# A minibinder on the helices and strands of a cupin protein

The surface we are looking at belongs to a cupin domain-containing protein from Pseudomonadota. It combines a short stretch of strand, a helical region bearing both nonpolar and acidic side chains, and neighbouring loops. An 80-residue minibinder covers it with its second and third helices and the loop between them.

Here is the target: MLKQVRRIVTANDANGKSEVLLDGIADHTITVLTELWQTPAGKHDHNSPEDLARRSHGIEPPPGGTIFRFFQIAPESGSAHLSREERQQAAHDWFAAMGSAHLQPDTSRHETMHRSPTTDYIVLLSGQITLVLDKEERDLKPFDVVIQRGTNHAWVNRGTEDALLMSVLVDAEHEV

And here is the starting design: MSKIYEEYKKKMDEKMEKQVELARKLGKSEKTIKKVRFIKKVFSAAIVKIPDPFMSKEDRELSERIINAGAKIAKKIVNK

The two are predicted to dock like this:
């Protein structure tokens, strides 16, 4: 079950006074992602009433922009009954169906290894997670921070409860 | 509330139950059925959920690709 996330978005009214535009449970989810916001390249339109979280349709932010989301990682024990080959095929086909096959250049260390041309600000909020890189791993505790600089990685949960993470992905490929 | 989302969830359930039925017909173990149900759980989570007025053509296509990919993997597991 995905964590229900209350999201408050503010705006300025016609007289420049601050108000609440949106206050509710975030209502846009894709797989384990709860989409919270995104921003375009260049000037932001803080007067638009549009819920920009609804524009998020994949892993990568818009060109020159950002994407803000929570994501959850279930314990790996939930897939222990699958062979390595079965997990590899399932992950491969999942990423392909998501339009994200280009994000998996090397899955030799773990079936969910992926990379994007982004700088990611990531915080573990609850549970436990292992960051798996090509050459090494790091175990995280709640409130540990990762700055993901376009690196191939997997998030592996060797605990017993879902891990909850927040992330902001900043496009690092396009000139602004 | 998304009726389109619930329709895709139902389509996924139907495709996966066909594979569970086939696995039983072929005499496959409960371990095989458990694998199919795990694939259903993982791929069902990727079906796009957003209120119907905001469901784009791209969202529908993504959900359809996910359903088809899940069914394909489940079929491979059952016929192994």
């Amino acid at each position: 079950m995905l964590k229900q996330v209350r999201r408050i978005v503010t705006a300025n009214d016609a007289n420049g006074k601050s108000e609440v535009l949106l206050d509710g449970i975030a209502d846009h989810t894709i797989t384990v992602l709860t989409e919270l916001w995104q921003t375009p390249a260049g000037k932001h339109d803080h007067n638009s009433p549009e819920d920009l979280a609804r524009r998020s349709h994949g892993i990568e932010p818009p060109p020159g922009g950002t994407i803000f989301r929570f994501f959850q990682i279930a314990p790996e024990s939930g897939s222990a009954h699958l062979s390595r080959e079965e997990r590899q095929q399932a992950a491969h086909d999942w990423f392909a169906a998501m339009g994200s096959a280009h994000l998996q250049p090397d899955t030799s260390r773990h079936e969910t290894m992926h990379r994007s041309p982004t700088t990611d600000y990531i915080v573990l909020l609850s549970g436990q997670i292992t960051l798996v890189l090509d050459k090494e791993e790091r175990d995280l505790k709640p409130f540990d921070v990762v700055i993901q600089r376009g690196t191939n990685h997997a998030w592996v949960n060797r605990g017993t409860e879902d891990a909850l993470l927040m992330s902001v992905l900043v496009d690092a490929e396009h000139e602004v | 509330m998304s009726k389109i989302y619930e329709e895709y969830k139902k389509k996924m359930d139907e495709k996966m139950e066909k594979q569970v039925e086939l696995a039983r017909k072929l005499g496959k173990s409960e371990k095989t059925i458990k694998k199919v149900r795990f694939i259903k759980k993982v791929f069902s989570a990727a079906i796009v959920k957003i209120p119907d007025p905001f469901m784009s053509k791209e969202d529908r296509e993504l959900s359809e690709r996910i359903i088809n990919a899940g069914a394909k993997i489940a079929k491979k597991i059952v016929n192994k």

All structures and binding effects here are computed, so experiments might tell a different story. Each mutant is made from the running best and compared with it, beginning with the starting design.

## The target's Met98 and Glu86

We begin with L62V, which appears beneficial to predicted binding. Leu62, on the binder's third helix, rests against the target's Met98, and the shorter valine keeps that contact. Elsewhere, binder Asp59 settles against target His57, while binder Ile50 leaves target Arg54. A smaller side chain may let the helix seat differently, though the contacts offer no clear explanation. Val62 joins the running best.

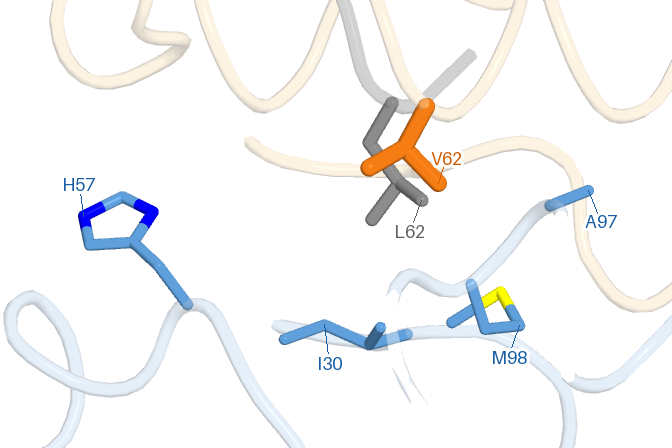
L62V beside the target's Ile30, His57, Ala97 and Met98, with the old side chain in gray, the new one in orange and target residues in blue. Only one of the repeated predictions is pictured each time, with dashes for its possible hydrogen bonds; only those that persist from model to model count as bonds in the text.

Once K35Q is in the sequence, affinity is expected to be far lower. Lys35, on the binder's second helix, lies along the target's His81, Leu82 and Glu86, forming a salt bridge with the glutamate. Glutamine is shorter and uncharged, so it cannot supply that bridge. This is a plausible cause, but the mutant cannot be placed reliably on the target. We keep lysine.

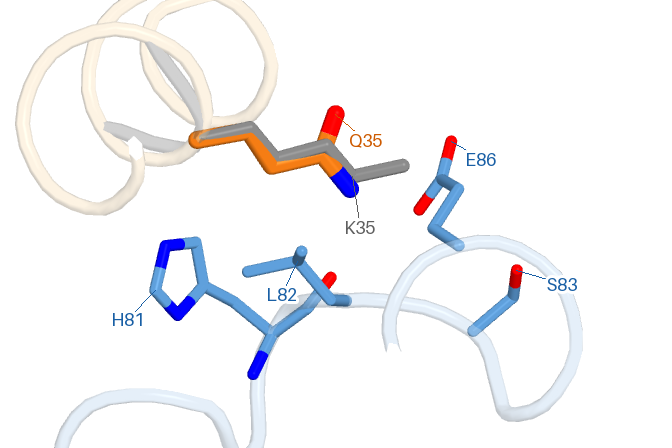
K35Q, laid onto the earlier design's pose, near the target's His81, Leu82, Ser83 and Glu86.

The mutant I66F is classed as strongly affinity-enhancing in the prediction. On the third helix, isoleucine touches the target's Ala97 and Met98. Phenylalanine keeps both and also reaches Thr31 and Trp94, suggesting that its ring fills a largely nonpolar space between the target's strand and helix. Other contacts shift too: binder Ile50 regains target Arg54, for instance, and binder Phe43 loses target Ala90. We carry Phe66 forward.

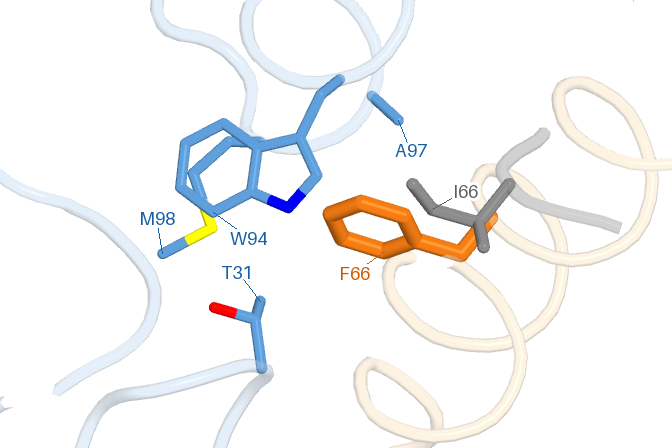
I66F among the target's Thr31, Trp94, Ala97 and Met98.

## The target's His81, strand and helical face

For K31R, the computed verdict is neutral for binding. The binder's Lys31, on the second helix, only grazes the target's His81, whereas arginine makes a hydrogen bond to that residue's backbone. Such a bond must compete with water, which may be why it buys nothing noticeable. The running best stays as it is.

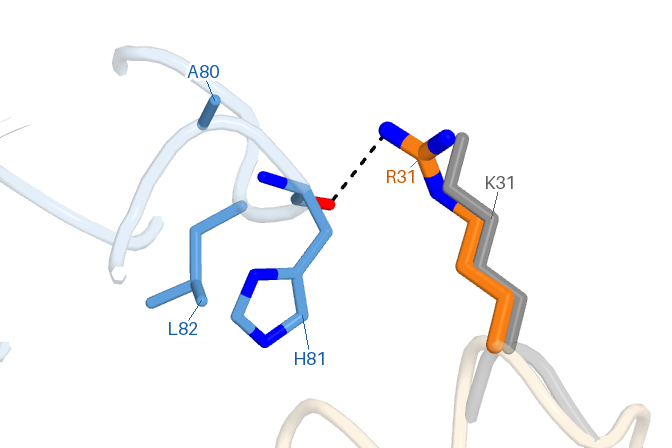
K31R next to the target's Ala80, His81 and Leu82.

The pair A46G/F54Y appears highly detrimental to modelled binding. Beforehand, Ala46 on the binder's second helix sits against target Thr31, and Phe54 in the binder's loop against target Arg54. Glycine removes a methyl group and loosens the backbone, while tyrosine adds a hydroxyl. With two swaps at once and no trustworthy pose, this mutant alone cannot tell us which does the harm. We set it aside.

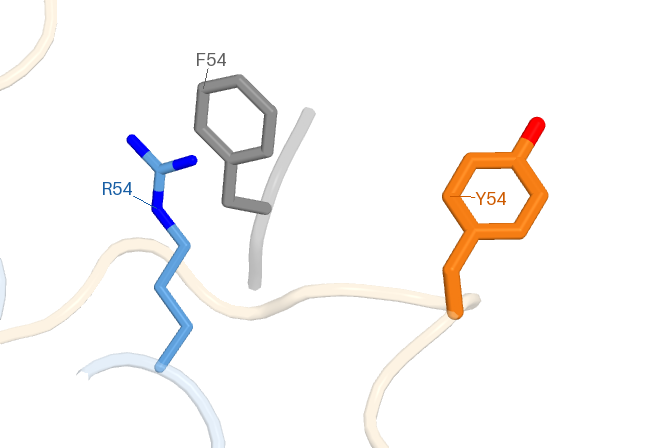
F54Y, superimposed on the earlier design's pose, with the target's Arg54.

With F43Y/D59S in place, predicted affinity is much lower. Phe43, on the binder's second helix, leans on the target's Trp94; tyrosine instead hydrogen-bonds to the backbone of Ala90 and Trp94. On the third helix, binder Asp59 hydrogen-bonds to target His28 and His57, whereas serine scarcely reaches His57. The cost could come from a hydroxyl in a nonpolar patch, from the lost histidine bonds, or from both. Neither swap is kept.

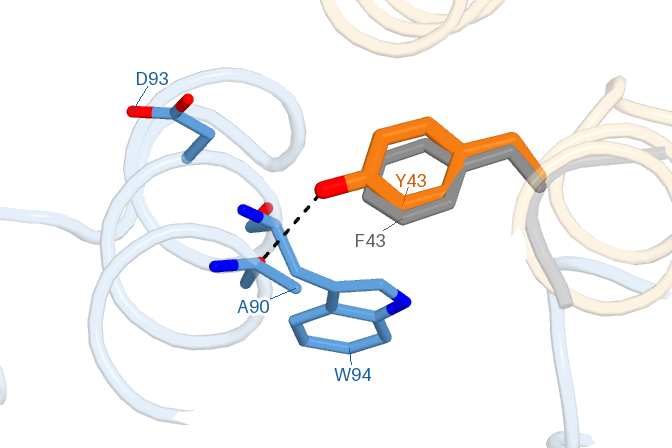
F43Y facing the target's Ala90, Asp93 and Trp94.

Next comes I39H, which the prediction classes as strongly affinity-reducing. The binder's Ile39, on the second helix, only brushes the target's Leu82 and Ala90, and the mutant has no dependable pose, so the contacts explain little. Perhaps a polar ring fits poorly in this nonpolar spot, or disturbs the binder's own packing. Isoleucine stays.

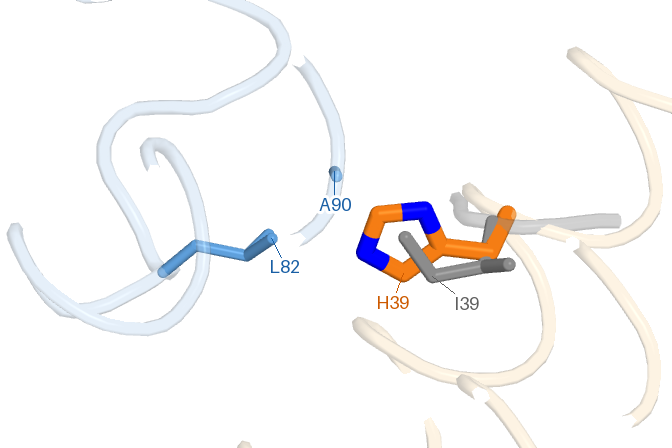
I39H, placed on the earlier design's pose, near the target's Leu82 and Ala90.

## Around the target's Leu82 and Ala97

The computed verdict on K35G is destabilizing for binding. Glycine gives up the lysine's salt bridge to target Glu86 and retains only faint contact with His81 and Leu82. New contacts appear elsewhere, including a salt bridge from binder Lys80 to target Glu85, but they apparently fail to compensate. The running best retains Lys35.

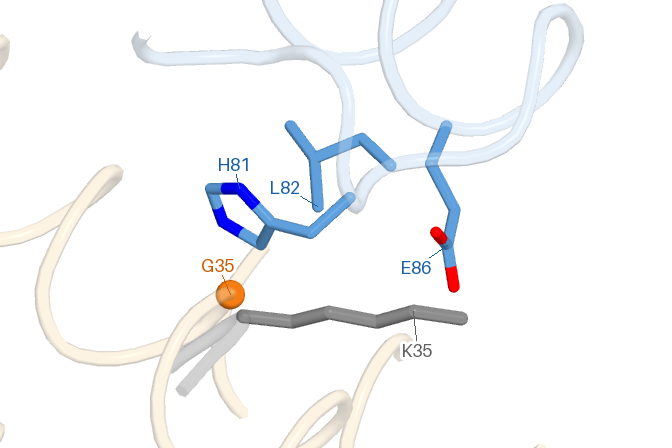
K35G alongside the target's His81, Leu82 and Glu86.

R65Y appears severely detrimental to predicted binding. Arg65, on the binder's third helix, lies against the target's Ala97 and hydrogen-bonds to its backbone near the end of a helix. Exposed carbonyls at helix ends suit a flexible, positive donor, and a rigid tyrosine ring may be unable to play that part. The mutant's placement is too uncertain to check this, and we keep arginine.

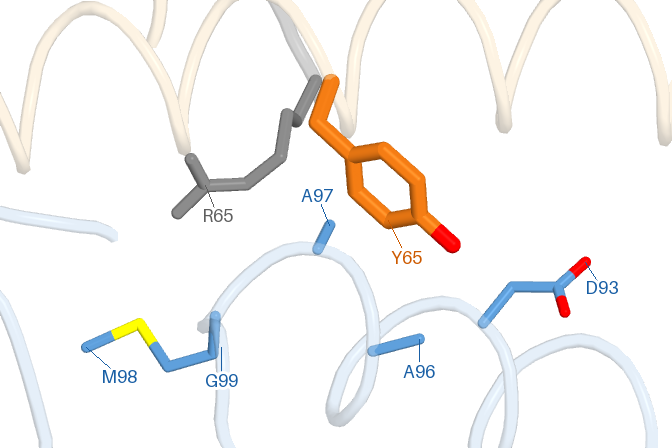
R65Y, overlaid on the earlier design's pose, with the target's Asp93, Ala96, Ala97, Met98 and Gly99.

Once F38I is in the sequence, expected affinity is about the same. Phe38, on the binder's second helix, spreads across the target's Gly78, Ser79, His81 and Leu82. Isoleucine holds only Leu82, while binder Phe43 picks up target Ala90. Perhaps the leucine contact is the useful part, or the gain offsets the loss. The running best keeps phenylalanine.

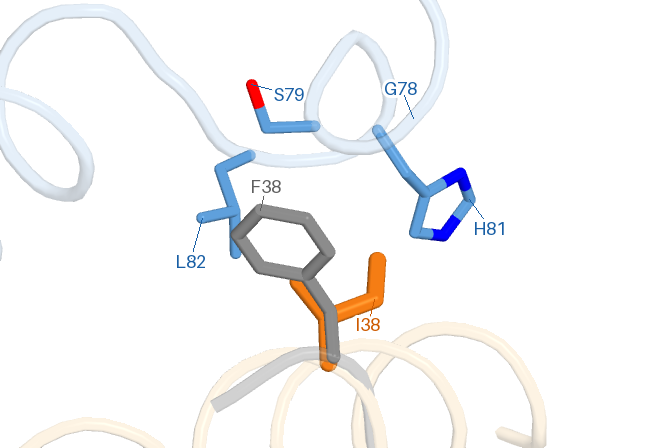
F38I by the target's Gly78, Ser79, His81 and Leu82.

The double mutant R65K/K80Q is predicted to fall in the strongly affinity-reducing class. Lysine at binder position 65 still touches target Ala97 but lacks the backbone hydrogen bond. Glutamine at the binder's C-terminus loses Lys80's salt bridge to target Glu86. The backbone bond between binder Lys49 and target Thr29 also disappears. Several polar links go together, so we cannot blame either swap alone, and we take neither.

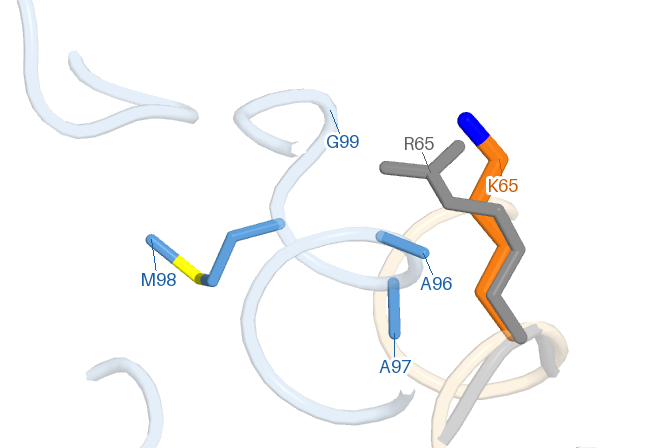
R65K beside the target's Ala96, Ala97, Met98 and Gly99.

## The target's His81 loop

For K31L, the modelled verdict is stabilizing for binding. Where the binder's lysine hardly meets the target's His81, leucine packs against it. Recall that arginine's hydrogen bond from this position makes no appreciable difference: the histidine seems to reward nonpolar contact more than a polar link to its backbone. Leu31 enters the running best.

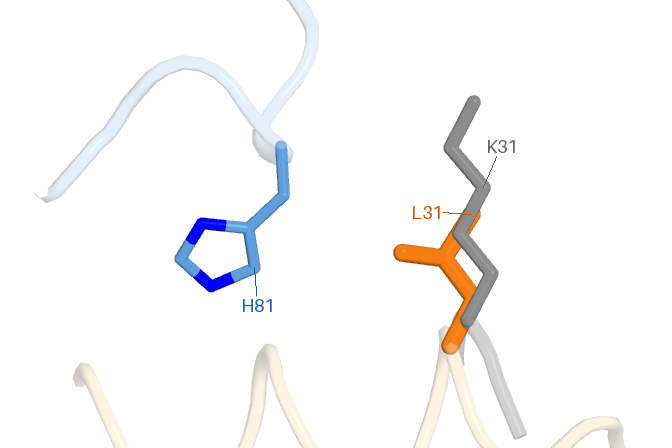
K31L and the target's His81.

K35W appears very detrimental to computed binding. Tryptophan cannot reproduce the lysine's salt bridge to target Glu86, and its bulk may crowd His81 and Leu82, although no reliable pose emerges to show this. Glutamine, glycine and tryptophan differ widely in size, yet all fare worse, which points toward a need for a long, positive side chain. Lys35 remains.

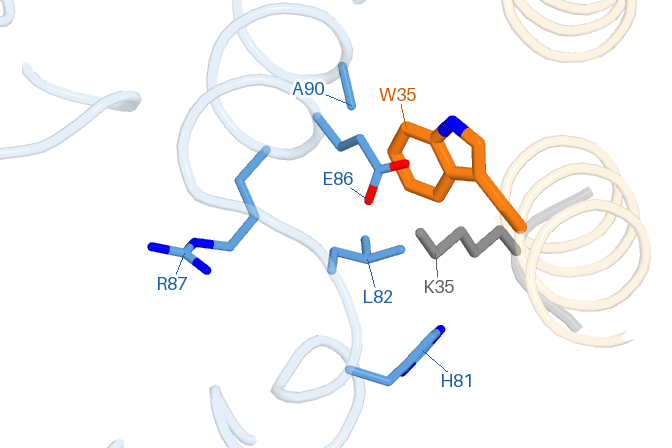
K35W, laid onto the earlier design's pose, among the target's His81, Leu82, Glu86, Arg87 and Ala90.

## The target's Thr31 and Asp93

With A46G/K72R in the sequence, predicted affinity is far higher. Lys72, on the binder's third helix, has no consistent partner, but arginine forms a salt bridge with target Asp93. Binder Gly46 gives up alanine's packing on target Thr31 and only skims Ile30 and Thr31. Meanwhile, binder Phe43 gains target Ala90, and binder Lys76 loses a hydrogen bond to target Gln89.

The new bridge is a tempting explanation, but neither swap is tested alone. We do learn that glycine can be accommodated, which casts suspicion on the tyrosine, or the combination, in A46G/F54Y. Both Gly46 and Arg72 go forward.

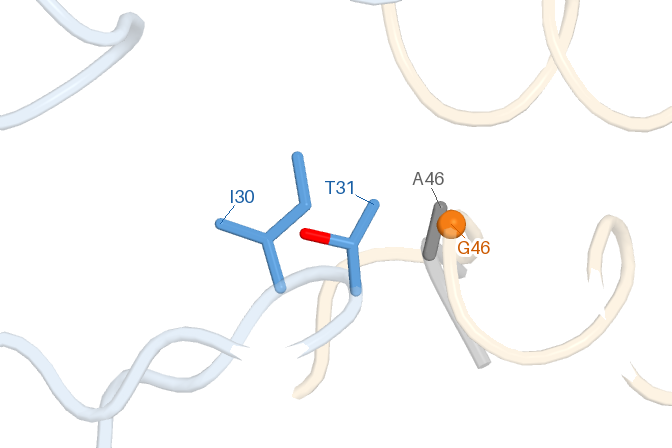
A46G next to the target's Ile30 and Thr31.

The prediction classes G46V as strongly affinity-reducing. Valine makes more contact than glycine, pressing on target Thr31 and forming a backbone hydrogen bond with it. However, the binder's neighbouring Ala45 loses its own backbone bond and packing with Thr31, and binder Ile50 leaves target Arg54. The branched side chain may push the binder out of alignment with the strand. Glycine stays.

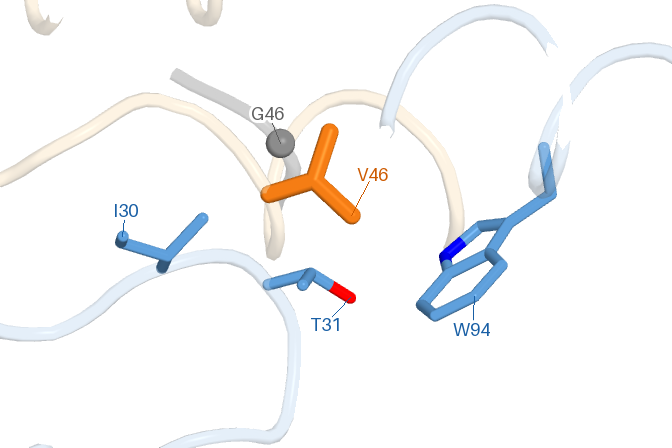
G46V with the target's Ile30, Thr31 and Trp94.

## The whole interface

The best design of the series carries K31L/A46G/L62V/I66F/K72R. It is predicted to bind far better than the start, and its interface is modelled with confidence.

Its sequence is: MSKIYEEYKKKMDEKMEKQVELARKLGKSELTIKKVRFIKKVFSAGIVKIPDPFMSKEDREVSERFINAGARIAKKIVNK

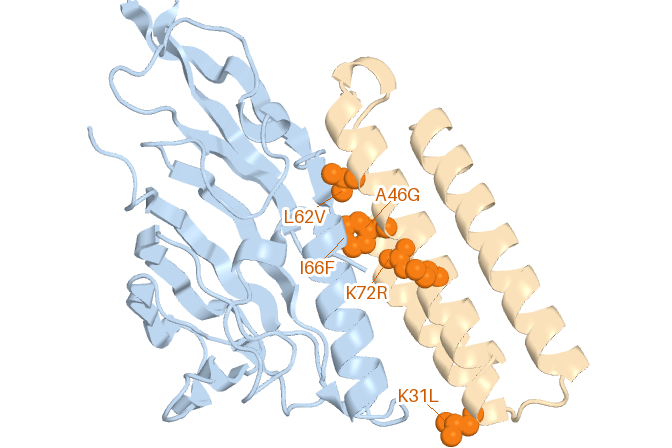
The whole final complex, with the target in pale blue, the binder in pale orange and side chains that differ from the start as orange spheres.

So what does this target want? The predictions favor a nonpolar centre, with an aromatic ring at binder position 66 reaching the target's Trp94 and Met98, a compact valine at binder position 62, and Phe43 also resting on that tryptophan. They prefer leucine at binder position 31 against target His81, while binder position 38 accepts phenylalanine or isoleucine.

Around that centre, they favor long, positive side chains. The clearest case is binder Lys35 facing target Glu86, followed by binder Arg65 at the backbone of target Ala97. The binder's Arg72, Lys80 and acidic Asp59 also have polar partners, though their support, like that for Phe43, comes from paired swaps.

Along the target's strand, the predictions favor keeping the backbone bonds from binder Ala45 and Lys49, with a very small residue at position 46. On the binder, they argue against valine at 46, histidine at 39, tyrosine at 65, and giving up the positive charge at 35.